Design review of a minibinder against a Bradyrhizobium GntR family regulator

The target was a DNA-binding transcriptional regulator of the GntR family from Bradyrhizobium, possibly represented here by only part of the protein.

Target sequence: MSGSATQTVYEQLRVSLLAGRYLPEAKLKISELGSAFSVSTGAVREALARLTAEGLVTAMPQRGFRVAPVSVADLRDLAEMRIEIETKCLRRAIASGDLAWEAAVVAAHHRLAVTPIAAADGGFSPAWIVAHGEFHAALAQACDSAWMLRVRDLLFAHNERYLDLARKTDRGNRDAAREHRELMEAALARDTDRAVAAIAAHIGKTRDTIESALRRAEMDELG

The site was a helical surface on the target. It combined the nonpolar residues L99, A103, V106, A107, M184 and L188 with the histidines H109 and H110 and the charged residues E102, R181 and E185. The 92-residue binder faced it mainly through helices 3 and 5.

Starting binder sequence: SDEEAAEKLLDAIEGADAEEFFKLLEEFLKNIEDKEKAKDLAAVILYYWYKRNPDREKLEELIKKLKKKVKKNKKDAVAQILLDYLEYFKKN

A model of the two together, with the target as the first chain:
Amino acid sequence: MSGSATQTVYEQLRVSLLAGRYLPEAKLKISELGSAFSVSTGAVREALARLTAEGLVTAMPQRGFRVAPVSVADLRDLAEMRIEIETKCLRRAIASGDLAWEAAVVAAHHRLAVTPIAAADGGFSPAWIVAHGEFHAALAQACDSAWMLRVRDLLFAHNERYLDLARKTDRGNRDAAREHRELMEAALARDTDRAVAAIAAHIGKTRDTIESALRRAEMDELG
Amino acid sequence: SDEEAAEKLLDAIEGADAEEFFKLLEEFLKNIEDKEKAKDLAAVILYYWYKRNPDREKLEELIKKLKKKVKKNKKDAVAQILLDYLEYFKKN
């Protein structure tokens, strides 16, 4: 479906935010964005309001729109809840999933596996961010609780902001491709306990990698 | 239905040799109207076939045959889909 100018700005900003192209707490100037996207400031404001509703942007009276902050405390809280929700969603998806679900998982994994992970600026490529989110969404999609899926989607979007930090700090040491392949294999084998353990471990490793990056950034600013 | 046909192919994995299985899969893909659905179903059917088949020498022979098919006709979408997924599973 083709979108309005607001929808186009929203989608492009969201991808940029998830890819770490804006620093946490950076001011998002409506006039500059309007010029950059060749759209009205009204369309930009509406797109930013939608991103604010998702928590990816903060809006403060008379202070404007800013990229949502990051912190070690928020990361730990987020990861703890992600483990709870993702494991519950995956358990239900494995119990409910049919051949169509299995097909979607394999197709999404294939797209992720063939998509280059690195962008020129050292962060995650936009295409990889999309493929990565689609893979995790495909794993969970047979979950029979719409509310669990809504909460999962919200938590995952917030996690994508943090993922860019892990990429900048620890390129090449973690084999995320193996983690994703092992997740798919456990899910398709209907080995629920193995799949749940794999996704909890995957989230835990992501948290630990990002936390290391945040702590290094804090040390650099003090020094 | 397309899903029922796909499940019959999955049941045949244990009994069919590789040549027979690929003929059945090609016929399935030619008869399905939705090409994106065909790609998705082919991927999962090939995944389970690949996981159940230890004969990698036969796999290499089939890949060579598919490469020849694609070389003769670059618009053979079915052959290209099968080749792409077999190469992907072999690599992973």

Every structure described here, and every rise, fall or lack of change in binding, was computed rather than measured. Each step edited the incumbent, meaning the best design up to that point, and was compared with it. All edits were to the binder.

Step 1. V44L+K90Y changed V44 in helix 3, which lay against target L99, E102, A103 and V106, and K90 in helix 5, which had no lasting contact. The modelled interface improved, and this design became the incumbent. L44 kept the same neighbors, while Y90 stayed clear of the target. Binder Y50 gained a hydrogen bond to target R181, though binder Y88 lost one to target H109. Leucine may have filled the largely nonpolar patch better, but neither edit was tested alone.

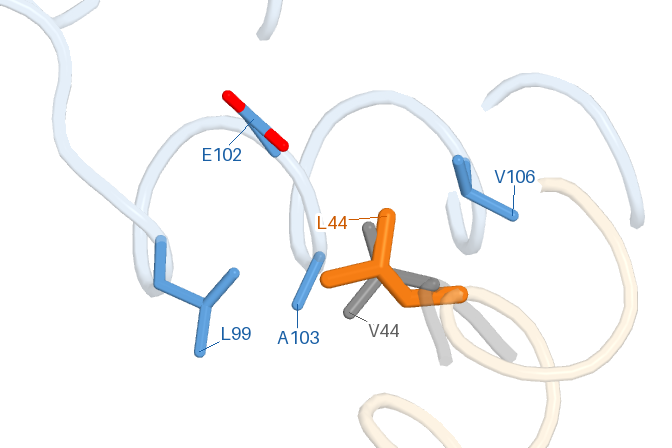
V44L beside target L99, E102, A103 and V106, with the old side chain gray, the new one orange and target residues blue. Here and below, any dashes link polar atoms that lie close in one sampled model; the text counts only contacts that most of the models share.

Step 2. L44M+Y88T+F89D replaced that leucine and two aromatic residues in helix 5: Y88, which rested on target H109 and A113, and F89, which met target R181. Predicted affinity was lower. M44 no longer reached target V106, T88 shifted to target A113 and V114, and D89 hydrogen-bonded to target H110. Binder Y50 and Y85 lost their hydrogen bonds. The new polar contact probably could not repay the lost packing and bonds, although no single edit could be blamed.

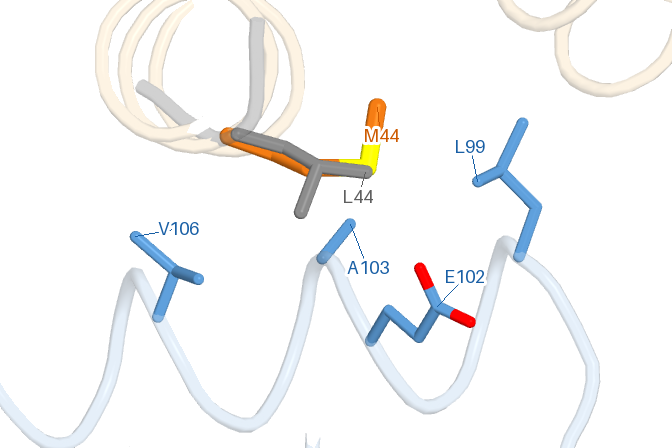
L44M with target L99, E102, A103 and V106.

Step 3. L44K+Y85S altered L44, on the patch around target A103, and Y85 in helix 5, which covered target V106, H109 and H110 and hydrogen-bonded to H109. The result was a large predicted loss. The binder took a different pose, with K44 against target A103, A104 and A107 and S85 only grazing target H110. Putting a charge on a nonpolar patch while removing a broad ring plausibly undermined the original fit.

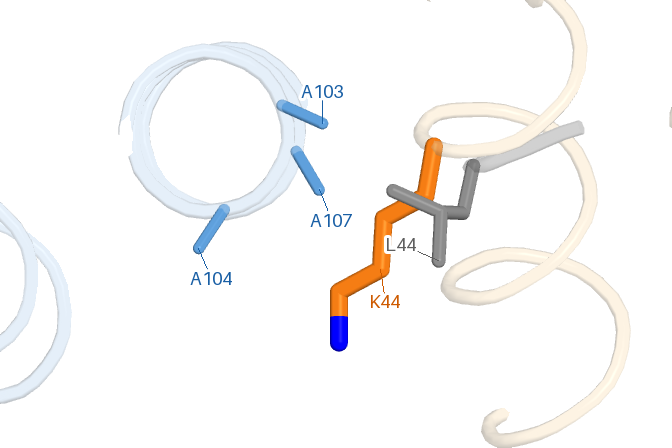
L44K with target A103, A104 and A107, the old binder laid onto the new pose.

Step 4. L41V shortened a helix 3 residue that only brushed target A103. The variant was predicted to bind far more weakly, and it could not be placed reliably on the target. So small a contact did not explain this. Valine favors helices less than leucine does, so the edit may have disturbed the binder's own structure.

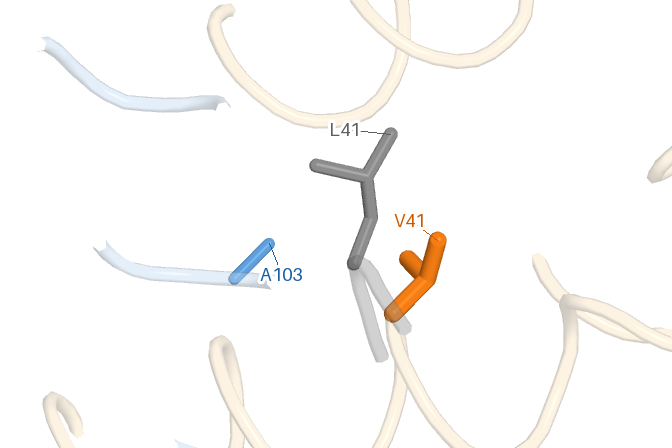
L41V beside target A103.

Step 5. N92Y changed the binder's terminal loop residue, whose backbone hydrogen-bonded to target R181. The modelled interaction got weaker. Y92 lay against target A113 and R181, and binder Y88 regained its bond to target H109. However, the bonds from binder Y50 to target R181 and from binder Y85 to target H109 disappeared. The bulky ring may have displaced more useful contacts than it added.

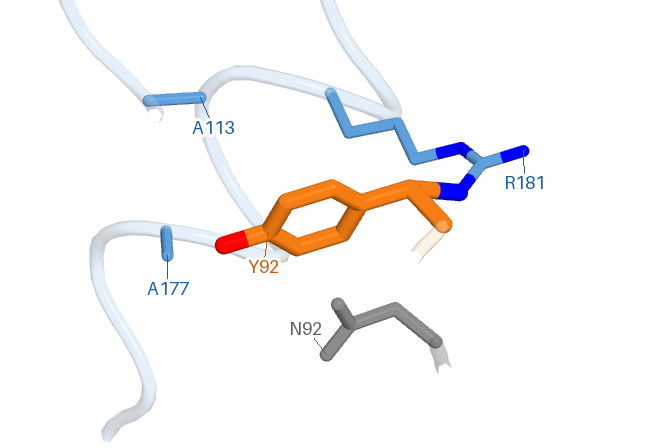
N92Y with target A113, A177 and R181.

Step 6. Y85K, made alone, replaced the ring spanning target V106, H109 and H110. This brought a predicted loss. K85 touched and hydrogen-bonded to target H110 only, while binder Y47 lost target V106 and M184 and binder Y50 lost its bond to target R181. A slender, flexible lysine apparently could not stand in for tyrosine's flat face and hydroxyl.

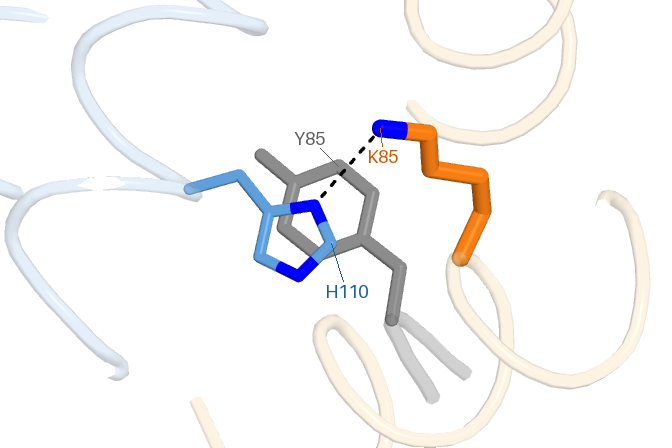
Y85K beside target H110, the old binder laid onto the new pose.

Step 7. D40F+Y48M+Y85W changed Y85 again, along with two helix 3 residues: D40, which sat against target A107, and Y48, which hydrogen-bonded to target E102. Predicted affinity was far lower, and no dependable binding pose emerged. Losing both tyrosine hydroxyls or crowding the interface with larger rings could have been responsible, but the effects could not be separated.

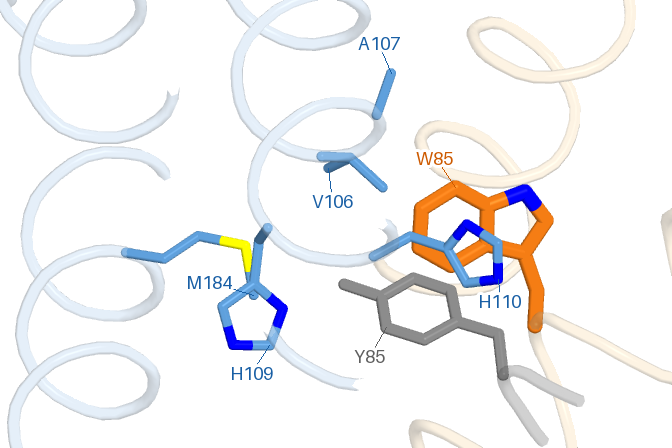
Y85W with target V106, A107, H109, H110 and M184, the variant laid onto the earlier design's pose.

Step 8. A43P put proline at a helix 3 position that lightly touched target V106. The design was predicted to bind more tightly and became the incumbent. P43 made the same faint contact, and binder D40 added one with target A103. Proline usually strains a helix, and the contacts offered little explanation, though a small local shift may have helped.

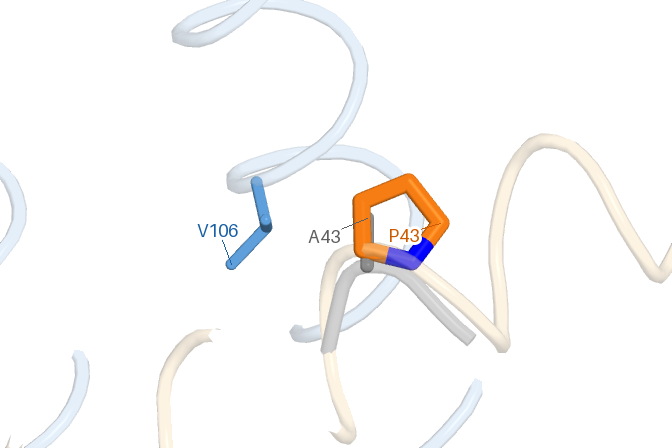
A43P beside target V106.

Step 9. F89W enlarged the ring that leaned on target R181. Predicted affinity was essentially unchanged, and the incumbent stayed. W89 made no consistent contact, binder D40 lost target A103 and A107, and binder L44 lost target V106. These particular contacts therefore seemed to be individually dispensable.

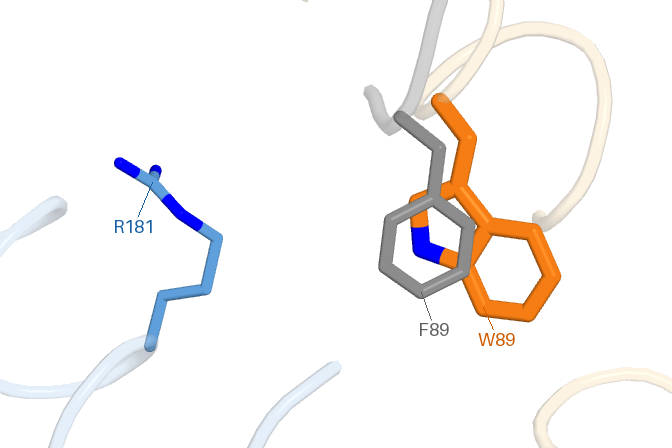
F89W beside target R181.

Step 10. Y48F removed only the hydroxyl that bonded to target E102. The modelled interface deteriorated sharply, leaving no trustworthy pose. Because the ring was retained, this suggested that the hydrogen bond to the glutamate helped fix the binder in place. It also offered a possible explanation for step 7, where methionine lacked the same donor.

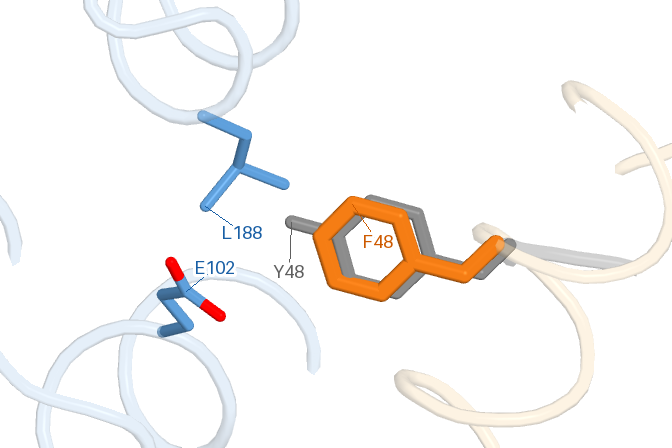
Y48F with target E102 and L188.

Step 11. N92A trimmed the terminal residue, which in this incumbent only skimmed target R181. The modelled interaction held about level, so the edit was not kept. A92 skimmed the same arginine. Taken with step 5, this suggested that the asparagine side chain contributed little and that a small replacement was easier to accommodate than a large ring.

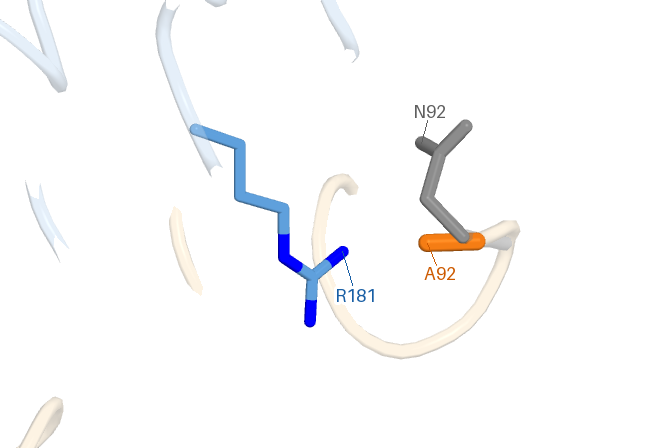
N92A beside target R181.

Step 12. L10V shortened a helix 1 residue in marginal contact with target L99. The variant was predicted to bind more weakly. V10 had no persistent contact with the target. Leucine's extra reach may have mattered, or the branched valine may have sat less well within the binder's helices.

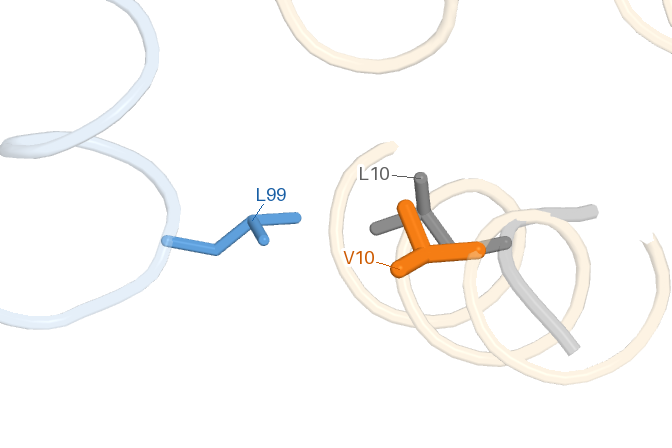
L10V beside target L99.

Step 13. L10P+P43V+D84L changed three lightly engaged residues: L10 near target L99, P43 near target V106, and D84 in helix 5 near target H110 and V114. A large predicted loss followed, with no credible placement of the binder. Proline could have disrupted helix 1, which would fit the sensitivity seen in step 12, but the other edits may also have contributed.

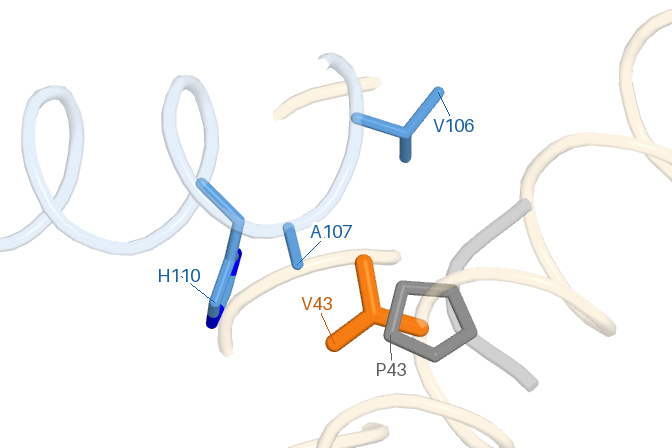
P43V with target V106, A107 and H110.

Step 14. E14K+D40A+P43L changed E14, a loop residue without regular target contact, D40, which lay on target A103 and A107, and P43, which brushed target V106. Predicted affinity was higher, and this became the incumbent. L43 reached target A107 and H110, A40 retained target A103, and K14 remained out of contact. The backbone of binder I81 gained a hydrogen bond to target H110. Added nonpolar packing and removal of a charge beside the target alanines were both plausible causes, although neither was isolated.

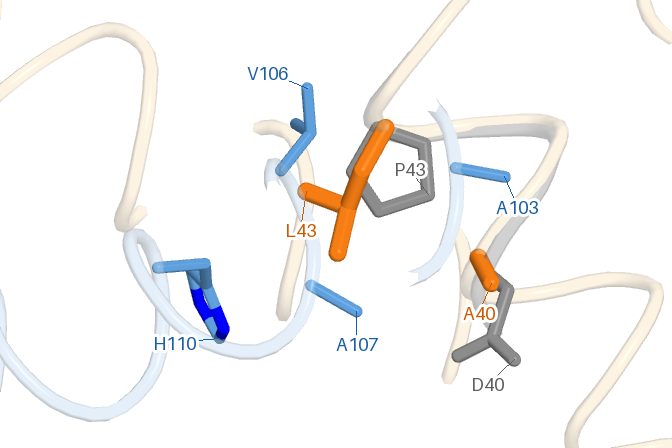
D40A and P43L with target A103, V106, A107 and H110.

Step 15. I81Y enlarged the helix 5 residue that met target H110 through both packing and that backbone bond. The modelled interface deteriorated. Y81 still touched the histidine but lost the bond, binder Y47 lost target V106 and E185, and binder Y50 lost target R181. The larger ring may have nudged the binder out of its seat.

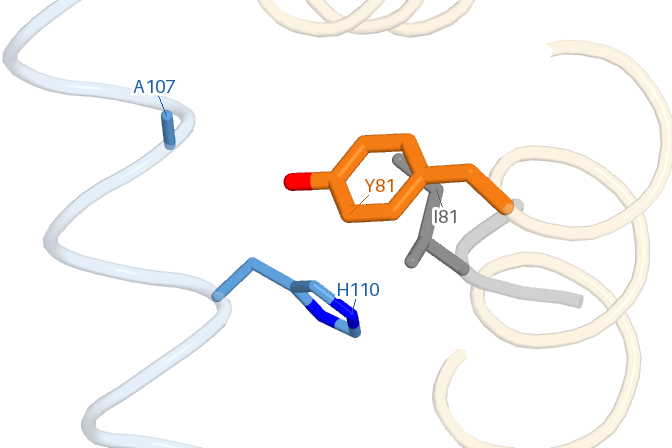
I81Y with target A107 and H110.

Step 16. L43F+Y50L+I81V altered L43, on target A107 and H110, Y50 in helix 3, bonded to target R181, and I81, on target H110. The modelled interaction got much weaker. F43 kept its neighbors, but L50 and V81 both fell out of contact. The salt bridge from binder K51 to target E185 and the bond from binder Y85 to target H109 also vanished. Leucine could not replace the tyrosine's hydrogen bond and valine was probably too short, but their shares of the loss were unknown.

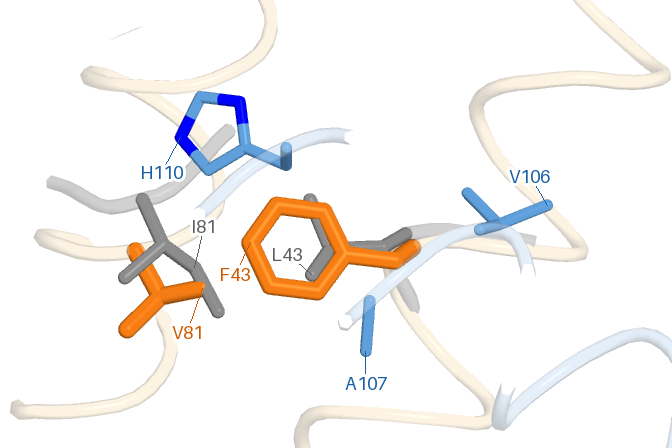
L43F and I81V with target V106, A107 and H110.

Step 17. A40E+Y47F changed A40, against target A103, and Y47 in helix 3, which spanned target V106, M184, E185 and L188. This design was predicted to bind much more weakly. F47 kept all those neighbors, E40 moved to target A107, and binder F89 lost target R181. The contacts hardly accounted for the size of the drop. A charge beside nonpolar residues or the missing hydroxyl might have been costly.

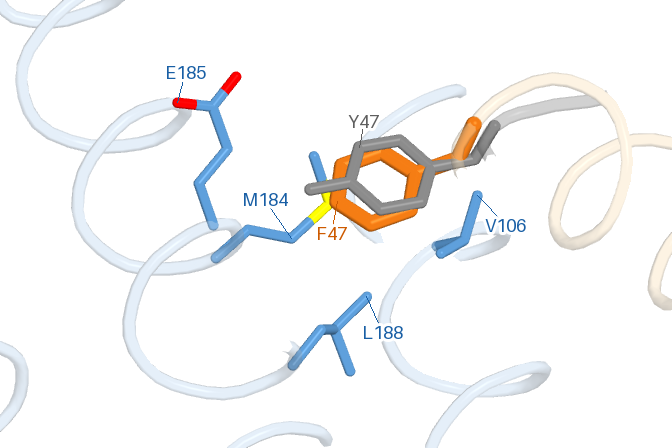
Y47F with target V106, M184, E185 and L188.

Step 18. E7Y+Y47V replaced E7 in helix 1, which grazed target L99, and the same wide-reaching Y47. Predicted affinity was lower. Y7 settled against target L99, but V47 reached only target V106 and M184. Binder Y88 gained a bond to the backbone of target A177, while the binder's K51 salt bridge and I81 backbone bond were lost. Reduced coverage at position 47 was a plausible cause. Valine also lacks a hydroxyl, so the milder drop here cautioned against blaming step 17 on that group alone.

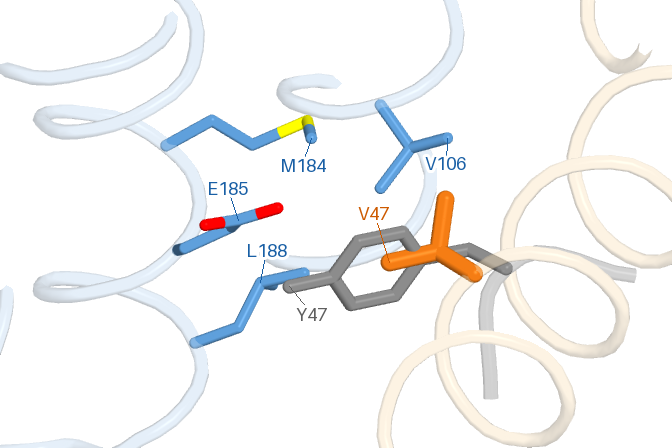
Y47V with target V106, M184, E185 and L188.

The best design overall came from step 14 and differed from the start by E14K+D40A+A43L+V44L+K90Y. It was predicted to bind far more tightly than the starting binder, and its interface was modelled with confidence.

Final binder sequence: SDEEAAEKLLDAIKGADAEEFFKLLEEFLKNIEDKEKAKALALLILYYWYKRNPDREKLEELIKKLKKKVKKNKKDAVAQILLDYLEYFYKN

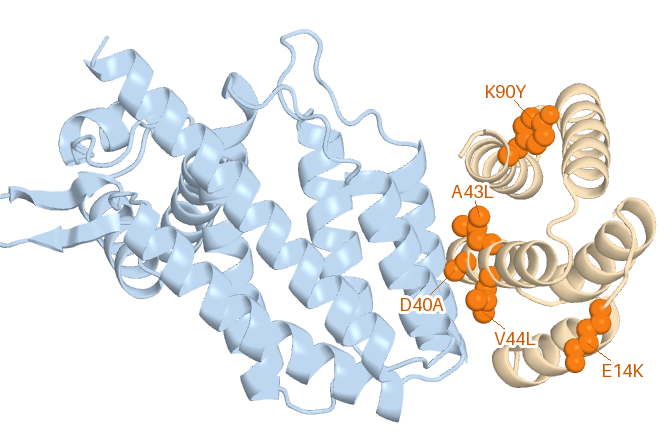
The whole final complex, with the target pale blue, the binder pale orange and side chains that differ from the start shown as orange spheres.

For this target, the predictions favored a nonpolar center on binder helix 3: a small A40 against target A103, L43 against target A107 and H110, and L44 against target L99, E102 and A103. Those choices arrived in combined edits, so their individual value remained uncertain. Beside them, the favored design had the broad ring of binder Y47 across target V106, M184, E185 and L188.

The predictions also favored specific polar partners around that center. The clearest was the hydroxyl of binder Y48 at target E102, accompanied by binder Y50 at target R181 and binder K51 at target E185. On helix 5, they favored I81 at target H110 and Y85 across target V106, H109 and H110, with binder Y88 and F89 adding aromatic contacts.

The computed results argued against removing the Y48 hydroxyl, replacing Y85, placing tyrosine at binder positions 81 or 92, and shortening binder L10 or L41 despite their slight contacts. On the weaker evidence of combined edits, they also disfavored charge at binder positions 40 and 44 and a small side chain at 47.